# A nanobody against orotate phosphoribosyltransferase

The target was orotate phosphoribosyltransferase from Allobranchiibius.

Target sequence: MEPDDLLSLMGARRGHFVFESGYHGDLWLDLDGMFAAPAQLASILNDLSRQIAAVGPDVVCGPMTGGALVAFAVATKLEVGFRWIYREQTPSGQGLFPYRYYLDAAGAELANQRVVVVDDVINAGSATRETLRLLREQHAIPVAVAALLTLGQAPEKLARDEGLDLVTLANAESPLWMPDHCPLCAADEPVTSA

Starting nanobody, numbered sequentially: QVQLQESGGGLVQAGGSLRLSCAASGSSSTLLFAGWYRQAPGKEREFVAAIFLETYTLYADSVKGRFTISRDNAKNTVYLQMNSLKPEDTAVYYCAVVPRVSSRDMYWGQGTQVTVSS

Folding the sequences together gives this model.
Amino acid sequence: MEPDDLLSLMGARRGHFVFESGYHGDLWLDLDGMFAAPAQLASILNDLSRQIAAVGPDVVCGPMTGGALVAFAVATKLEVGFRWIYREQTPSGQGLFPYRYYLDAAGAELANQRVVVVDDVINAGSATRETLRLLREQHAIPVAVAALLTLGQAPEKLARDEGLDLVTLANAESPLWMPDHCPLCAADEPVTSA
Amino acid sequence: QVQLQESGGGLVQAGGSLRLSCAASGSSSTLLFAGWYRQAPGKEREFVAAIFLETYTLYADSVKGRFTISRDNAKNTVYLQMNSLKPEDTAVYYCAVVPRVSSRDMYWGQGTQVTVSS
């Protein structure tokens, strides 16, 4: 898969973006738009499924929402088990960390099962780490991490640190800058509407 | 921000039926995921039913054939039709939705009590 073709399918735009975190960056993905037309995803989902099949999982597991959607499509294609995780915000003012993660209860049995963790896009890998933690609590055997797109270097580092294979269709740079260190601000580039 | 309002709970005799509703406000588009969970006293919250992408439905084994999830996109409302109710279906039922793919947040309602008497 050519990286630019995948980015185009994901509605990628380069520009000067300000994210909800307050960081600036130069890459925007329209994942809501991509999943709104799921028929156009068939080729990339087939490609990802072939690569995941080579790993030989019993179950694929993905975080809500994009990860669970991709994992469901892969599980359907490979006729393997499907599980997902979700998160809940903690009440305001109750602690420093706002989320608690849960594994669903309606899926395939996980003890001693080989599991591939699947997401649509992996950047920092926070959801991937939580998925791995929940799976290990169930005595599952994670064997790989998979995504349609990985951003930057953190996904490969995470997979290496966890002793897992990384399966991805493409990697793209997605730099983030504090506003006072943003080279696009320094160049007077106008902010792009997201 | 999505706000959820559940309704339709109550007391019903075993073998009876109830229809739960979950109206979502603050969303401008079709919900990508909508589901129902339940929690009985002293038990963990458990999955009941979900609808993905308007067409794909999933059910817990304990409710297959008795419960049906559906949605009305014009009203931005999700329903759970519960037939052939049993005392073990007694629980607080929670609606959960995800309005966009880019969010990992699941939004939860306040819950509606369903009590099935023998």
């Amino acid at each position: 898969m050519e990286p630019d073709d995948l980015l185009s399918l994901m509605g990628a735009r380069r520009g000067h973006f300000v994210f909800e975190s307050g960081y600036h960056g130069d890459l925007w993905l329209d994942l809501d738009g991509m999943f709104a037309a799921p028929a156009q995803l068939a080729s990339i989902l087939n490609d990802l499924s072939r690569q995941i099949a080579a790993v030989g999982p019993d179950v694929v597991c993905g975080p809500m929402t994009g990860g669970a959607l991709v994992a469901f499509a892969v599980a359907t294609k490979l006729e393997v088990g499907f599980r997902w995780i979700y998160r809940e915000q903690t009440p305001s003012g109750q602690g420093l960390f706002p989320y608690r993660y849960y594994l669903d209860a309606a899926g395939a049995e996980l003890a001693n099962q080989r599991v591939v963790v699947v997401d649509d896009v992996i950047n920092a890998g926070s959801a991937t780490r939580e998925t791995l933690r929940l799976l290990r609590e169930q005595h599952a055997i994670p064997v790989a991490v998979a995504a349609l797109l990985t951003l930057g270097q953190a996904p490969e580092k995470l997979a290496r640190d966890e002793g897992l294979d990384l399966v991805t269709l493409a990697n793209a740079e997605s730099p983030l800058w504090m506003p006072d260190h943003c080279p696009l601000c320094a160049a007077d580039e106008p902010v792009t509407s997201a | 921000q999505v706000q959820l309002q559940e309704s339709g709970g109550g007391l019903v005799q075993a073998g009876g039926s109830l229809r739960l509703s979950c109206a979502a406000s603050g969303s401008s588009s079709t919900l990508l995921f909508a589901g129902w969970y339940r929690q009985a006293p002293g038990k963990e919250r458990e999955f009941v039913a979900a609808i993905f992408l308007e067409t794909y439905t999933l059910y817990a084994d304990s409710v297959k054939g008795r419960f049906t999830i559906s949605r009305d996109n014009a009203k931005n409302t999700v329903y759970l039709q519960m037939n052939s109710l049993k005392p073990e279906d007694t629980a607080v039922y929670y609606c959960a939705v995800v309005p966009r793919v880019s969010s990992r947040d699941m939004y939860w309602g306040q819950g509606t009590q369903v009590t099935v008497s023998s």

All structures and binding effects described here were computed, not measured.

## CDR3 and the neighbouring loops

The first variant changed methionine 106 to phenylalanine in CDR3, where the methionine lay against target Tyr86. Predicted affinity rose, and this variant became the template for further replacements. The ring kept Tyr86 and also reached target Met64, probably filling the nonpolar space between them better.

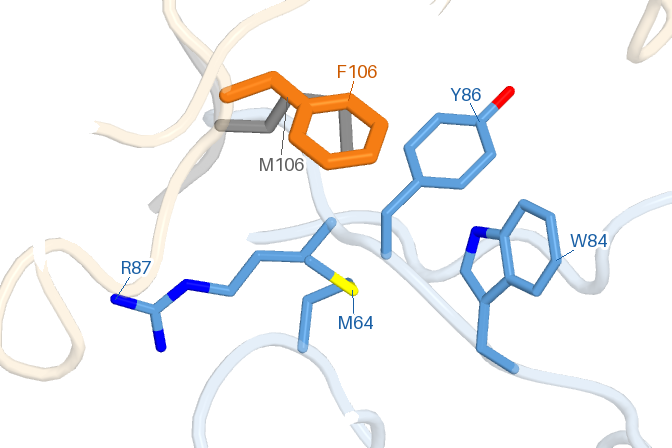
Methionine 106 to phenylalanine beside target Met64 and Tyr86, with the old side chain gray, the new orange and target residues blue. Only one of the repeated predictions is pictured each time, with dashes for its possible hydrogen bonds; only those that persist from model to model count as bonds in the text.

Three replacements came together: leucine 32 to isoleucine in CDR1, phenylalanine 52 to leucine in CDR2 and valine 98 to alanine in CDR3. On the target, Leu32 had grazed Thr65 and Leu69, Phe52 had touched Phe82 and Trp84, and Val98 had met Met64 and Thr65. The variant outperformed the template in silico and replaced it. Ile32 settled against Thr65 and Leu69, Leu52 exchanged Trp84 for target Leu69 and Phe72, and Ala98 kept only Thr65. A closer fit to the target's helical residues may explain the gain, though no replacement was tested alone.

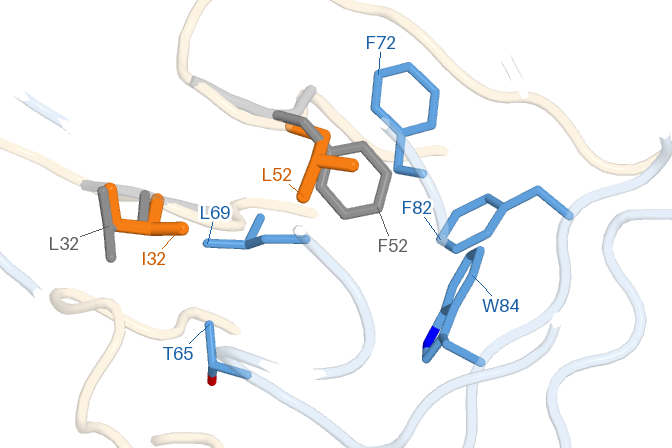
Phenylalanine 52 to leucine and leucine 32 to isoleucine, with target Thr65, Leu69 and Phe72.

The next variant combined phenylalanine 33 to leucine, arginine 100 to tyrosine and serine 102 to histidine. Phe33 in CDR1 had touched target Met64 and Trp84, while both CDR3 residues engaged target Asp32. Predicted affinity fell sharply. Leu33 traded Met64 for target Thr65, and position 102 lost its backbone hydrogen bond to Asp32; either could have contributed.

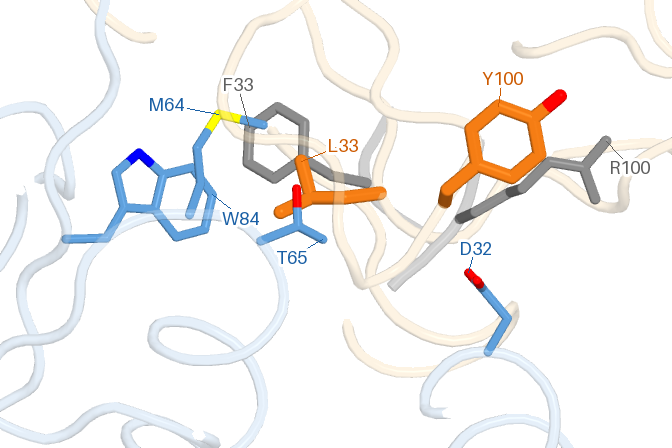
Phenylalanine 33 to leucine and arginine 100 to tyrosine, with target Asp32, Met64 and Trp84.

Phenylalanine 33 to valine and arginine 100 to asparagine were tried with valine 101 to histidine. Val101 had nestled among target Leu31, Asp32, Phe35 and Leu69, making backbone hydrogen bonds with Asp32 and Gly66. The combination was predicted to be highly damaging. No reliable complex emerged, so contacts could not explain the loss.

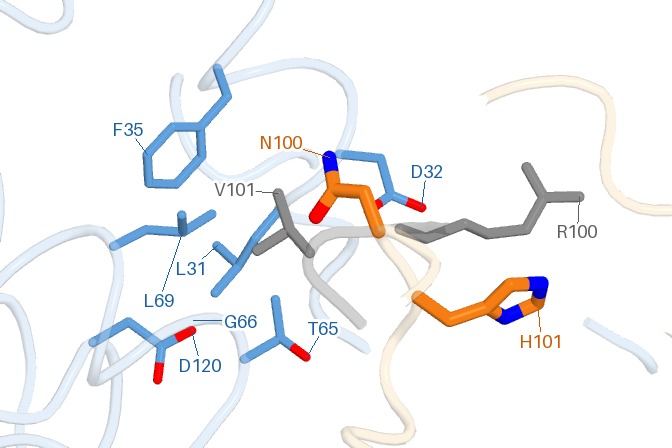
Valine 101 to histidine and arginine 100 to asparagine, overlaid on the template's pose near target Asp32 and Phe35.

## Around target Arg87 and Phe72

Serine 102 to glutamine, aspartate 105 to glutamate and phenylalanine 106 to leucine altered residues that had, respectively, hydrogen-bonded to target Asp32, formed a salt bridge with Arg87, and covered Met64 and Tyr86. The variant was predicted to bind more weakly. Those hydrogen bonds, the bridge and the contact between position 106 and Met64 all disappeared. Keeping the negative charge was apparently not enough to hold the bridge in this combination.

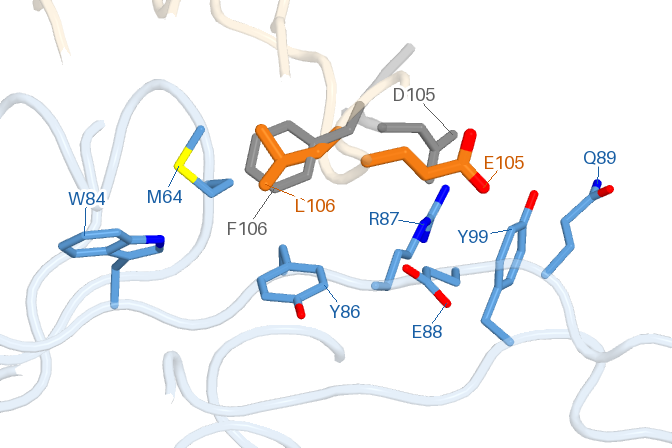
Aspartate 105 to glutamate and phenylalanine 106 to leucine, with target Met64, Tyr86 and Arg87.

Aspartate 105 to tyrosine changed only the partner of target Arg87. It underperformed in silico. The tyrosine rested against target Arg87 and Gln89, but this packing seemingly could not repay the lost charge pair.

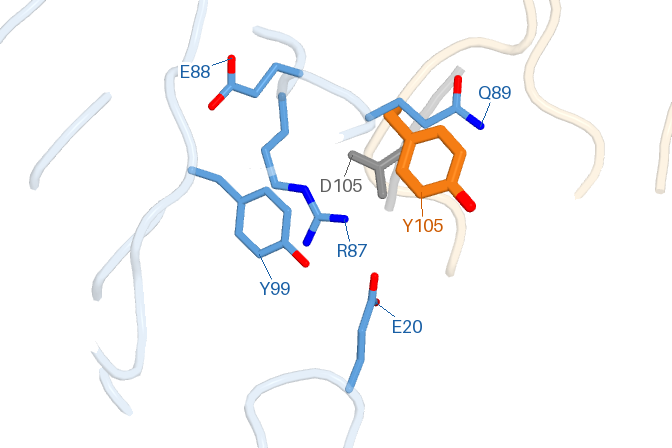
Aspartate 105 to tyrosine, with target Arg87 and Gln89.

In CDR2, tyrosine 56 to phenylalanine removed the hydroxyl from a ring lying against target Phe72. This was predicted to be tolerated, and the template was kept. The ring contact persisted, suggesting that the hydroxyl contributed little.

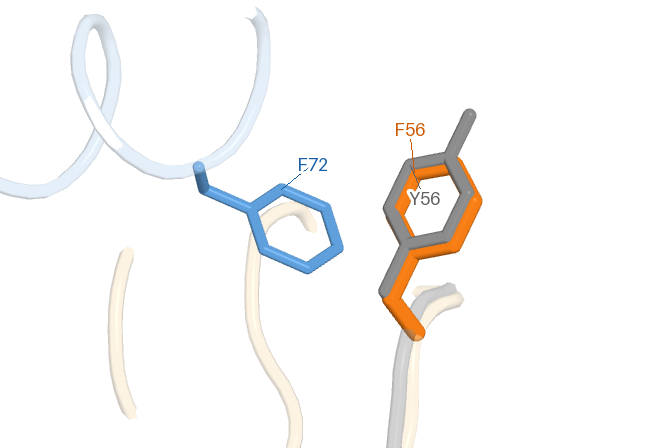
Tyrosine 56 to phenylalanine, with target Phe72.

## Target Met64 to Leu69 and its surroundings

Valine 101 to aspartate, serine 103 to glycine and phenylalanine 106 to leucine followed. Val101 had occupied the patch around target Phe35, Ser103 had made backbone hydrogen bonds with Thr65, and Phe106 had spanned Met64 and Tyr86. Predicted affinity dropped steeply. Gly103 preserved the bonds, but Leu106 lost Met64 and Asp101 only brushed target Asp32. A carboxylate was probably ill suited to a nonpolar site bordered by another acid.

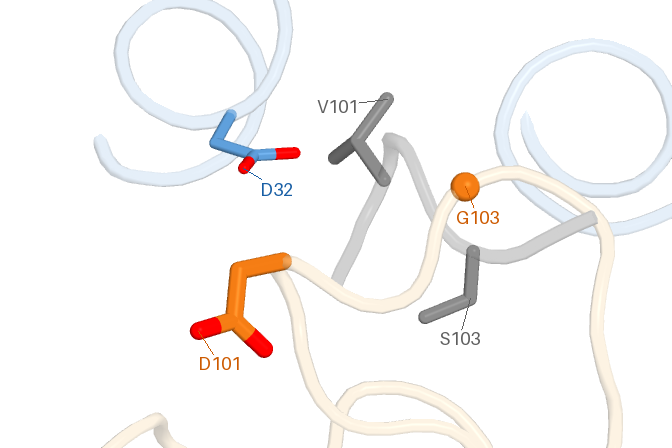
Valine 101 to aspartate and serine 103 to glycine near target Asp32, with the template overlaid on the new pose.

Phenylalanine 33 to valine, now alone, shortened the side chain facing target Met64 and Trp84. Predicted affinity was essentially unchanged, and the template stayed. Valine reached both residues, and binder Ala50 also met Trp84, so the ring appeared dispensable. The earlier loss involving Val33 therefore more likely arose from positions 100 and 101, or from the combination.

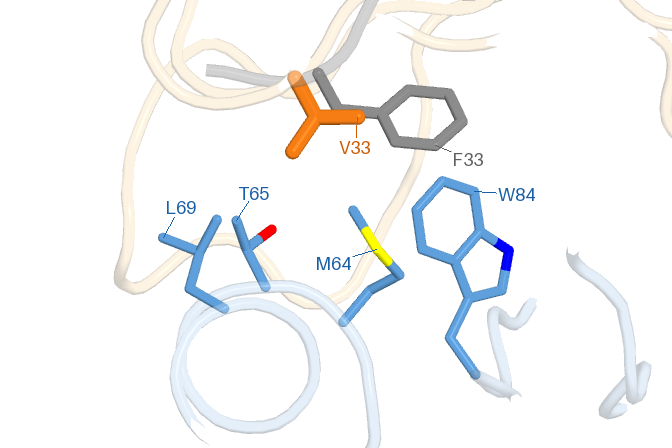
Phenylalanine 33 to valine, with target Met64 and Trp84.

Another variant joined isoleucine 32 to lysine, tyrosine 56 to leucine and aspartate 105 to tyrosine. Ile32 had touched target Thr65 and Leu69, Tyr56 had met Phe72, and Asp105 had paired with Arg87. The set was predicted to be damaging. Lys32 left its old partners for target Asp32, while Leu56 kept Phe72. The Arg87 bridge vanished, as did one between framework Arg45 and target Glu88. Since Tyr105 had underperformed alone, it plausibly shared the blame.

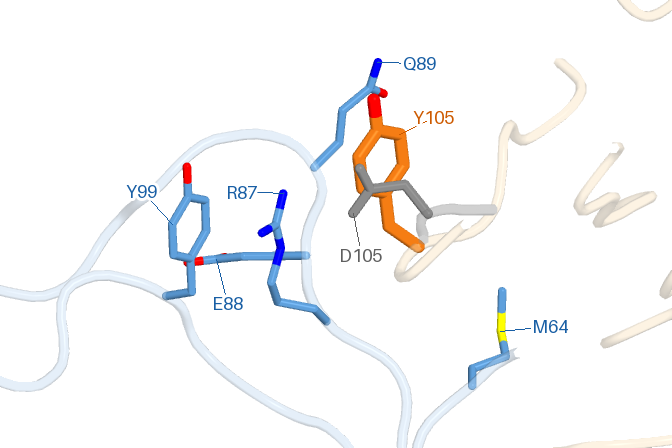
Aspartate 105 to tyrosine, with target Arg87, Glu88 and Gln89.

Valine 101 to leucine added one carbon at the patch formed by target Leu31, Phe35 and Leu69. Weaker binding was predicted. Leucine retained the backbone hydrogen bonds but touched target Gly66 instead of Leu31, suggesting that the site selected for shape as well as hydrophobicity.

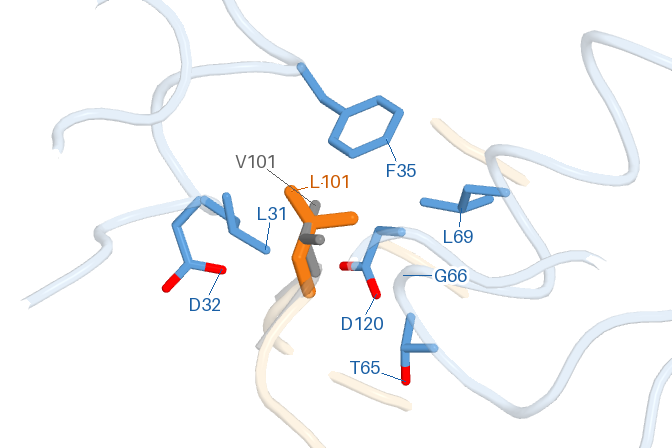
Valine 101 to leucine, with target Leu31, Phe35 and Gly66.

Phenylalanine 33 to tyrosine and tyrosine 56 to tryptophan accompanied arginine 104 to asparagine. The rings had touched target Met64, Trp84 and Phe72; binder Arg104 had formed a salt bridge with target Glu20 while lying against the like-charged Arg87. The variant underperformed severely in silico. Both new rings kept their partners, but Asn104 made little contact, and CDR3 lost backbone bonds to target Thr65 and Gly66. A shifted loop seemed a likelier cause than the missing Glu20 bridge, which the tolerated Phe56 variant had also lacked.

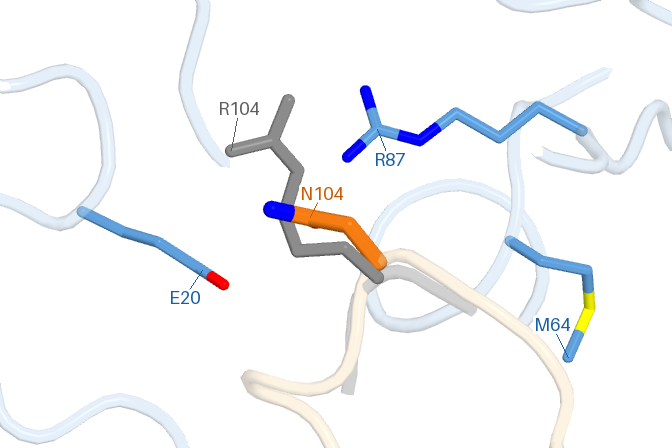
Arginine 104 to asparagine, with target Glu20, Met64 and Arg87.

Valine 101 to asparagine placed an amide where the valine had met target Leu31, Phe35 and Leu69. This single replacement was predicted to weaken binding greatly. Asn101 kept a backbone bond to target Asp32 but left the nonpolar patch for Thr65, probably because burying an amide there was costly.

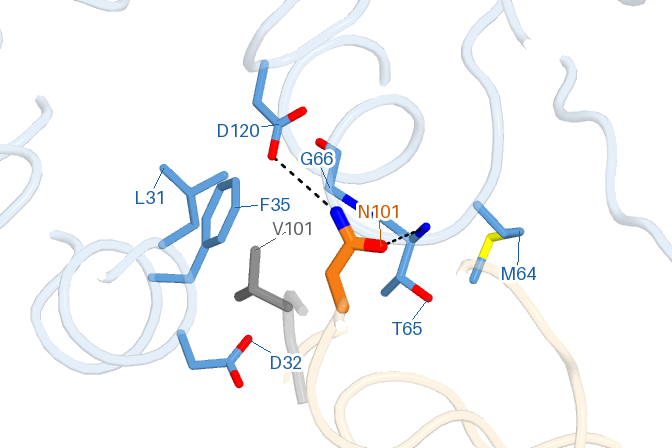
Valine 101 to asparagine, with target Leu31, Phe35 and Thr65.

Phenylalanine 33 to leucine, valine 101 to aspartate and phenylalanine 106 to isoleucine changed both rings on target Met64 and the side chain against Phe35. Predicted affinity fell far below the template's. The complex could not be modelled with confidence, although the result agreed with the other polar replacements at position 101.

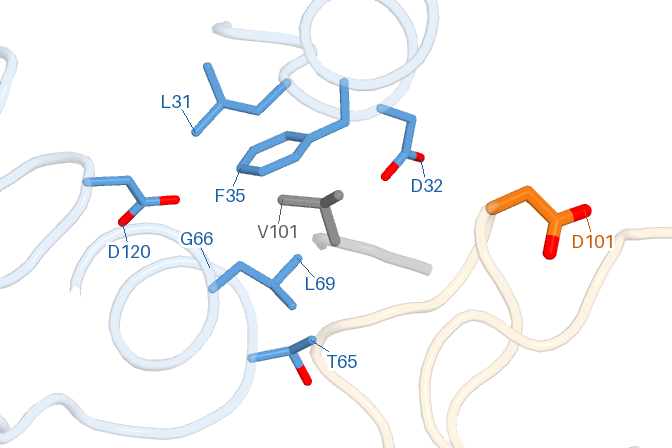
Valine 101 to aspartate, overlaid on the template's pose near target Leu31, Asp32 and Phe35.

Leucine 53 to tryptophan, serine 103 to leucine and phenylalanine 106 to lysine came next. Leu53 had touched target Leu69, Ser103 had bonded to Thr65, and Phe106 had covered Met64 and Tyr86. The variant was predicted to bind much more weakly. Its placement was too uncertain to assign contacts, leaving crowding or a buried lysine charge as conjectures.

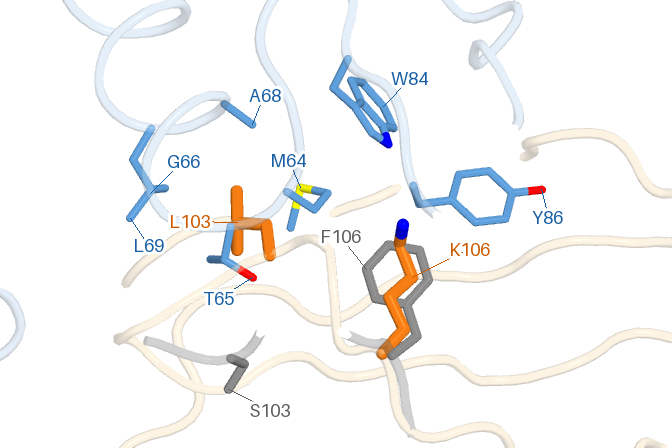
Serine 103 to leucine and phenylalanine 106 to lysine, overlaid on the template's pose near target Met64, Thr65 and Tyr86.

## CDR2 beside target Trp84

Leucine 58 to phenylalanine altered a CDR2 residue that had touched only target Trp84. The replacement was predicted to be advantageous and was carried forward. Phe58 reached target Phe72 and Phe82 as well as Trp84, probably completing an aromatic cluster. Framework Tyr37 also gained a hydrogen bond to target Asp104.

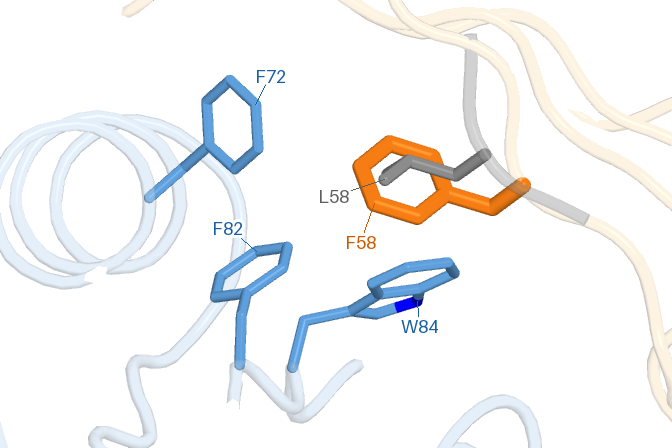
Leucine 58 to phenylalanine, with target Phe72, Phe82 and Trp84.

## The whole interface

The Phe58 variant was the best design, predicted to bind far more tightly than the starting nanobody. Its new residues were Ile32, Leu52, Phe58, Ala98 and Phe106.

Final sequence: QVQLQESGGGLVQAGGSLRLSCAASGSSSTLIFAGWYRQAPGKEREFVAAILLETYTFYADSVKGRFTISRDNAKNTVYLQMNSLKPEDTAVYYCAVAPRVSSRDFYWGQGTQVTVSS

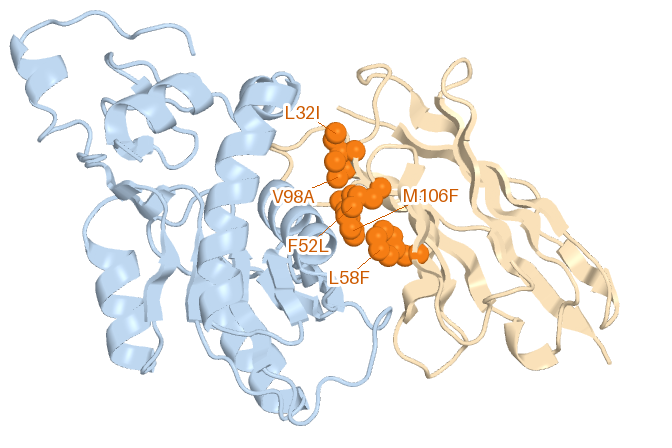
The final complex, with the target pale blue, the binder pale orange and side chains that differ from the start as orange spheres.

The predictions favored a binder with closely fitted nonpolar side chains: valine at 101 against target Leu31, Phe35 and Leu69, phenylalanine at 106 across Met64 and Tyr86, and phenylalanine at 58 among Phe72, Phe82 and Trp84. Binder Ile32, Leu52 and Ala98 were favored as a group, while position 33 accepted valine and position 56 accepted phenylalanine.

Among polar contacts, they favored aspartate at 105 opposite target Arg87 and, on less direct evidence, a CDR3 that kept its hydrogen bonds to target Asp32, Thr65 and Gly66. They argued against a longer or, especially, a polar side chain at 101, against trading the salt bridge at 105 for packing, and against combinations that disturbed the CDR3 backbone contacts.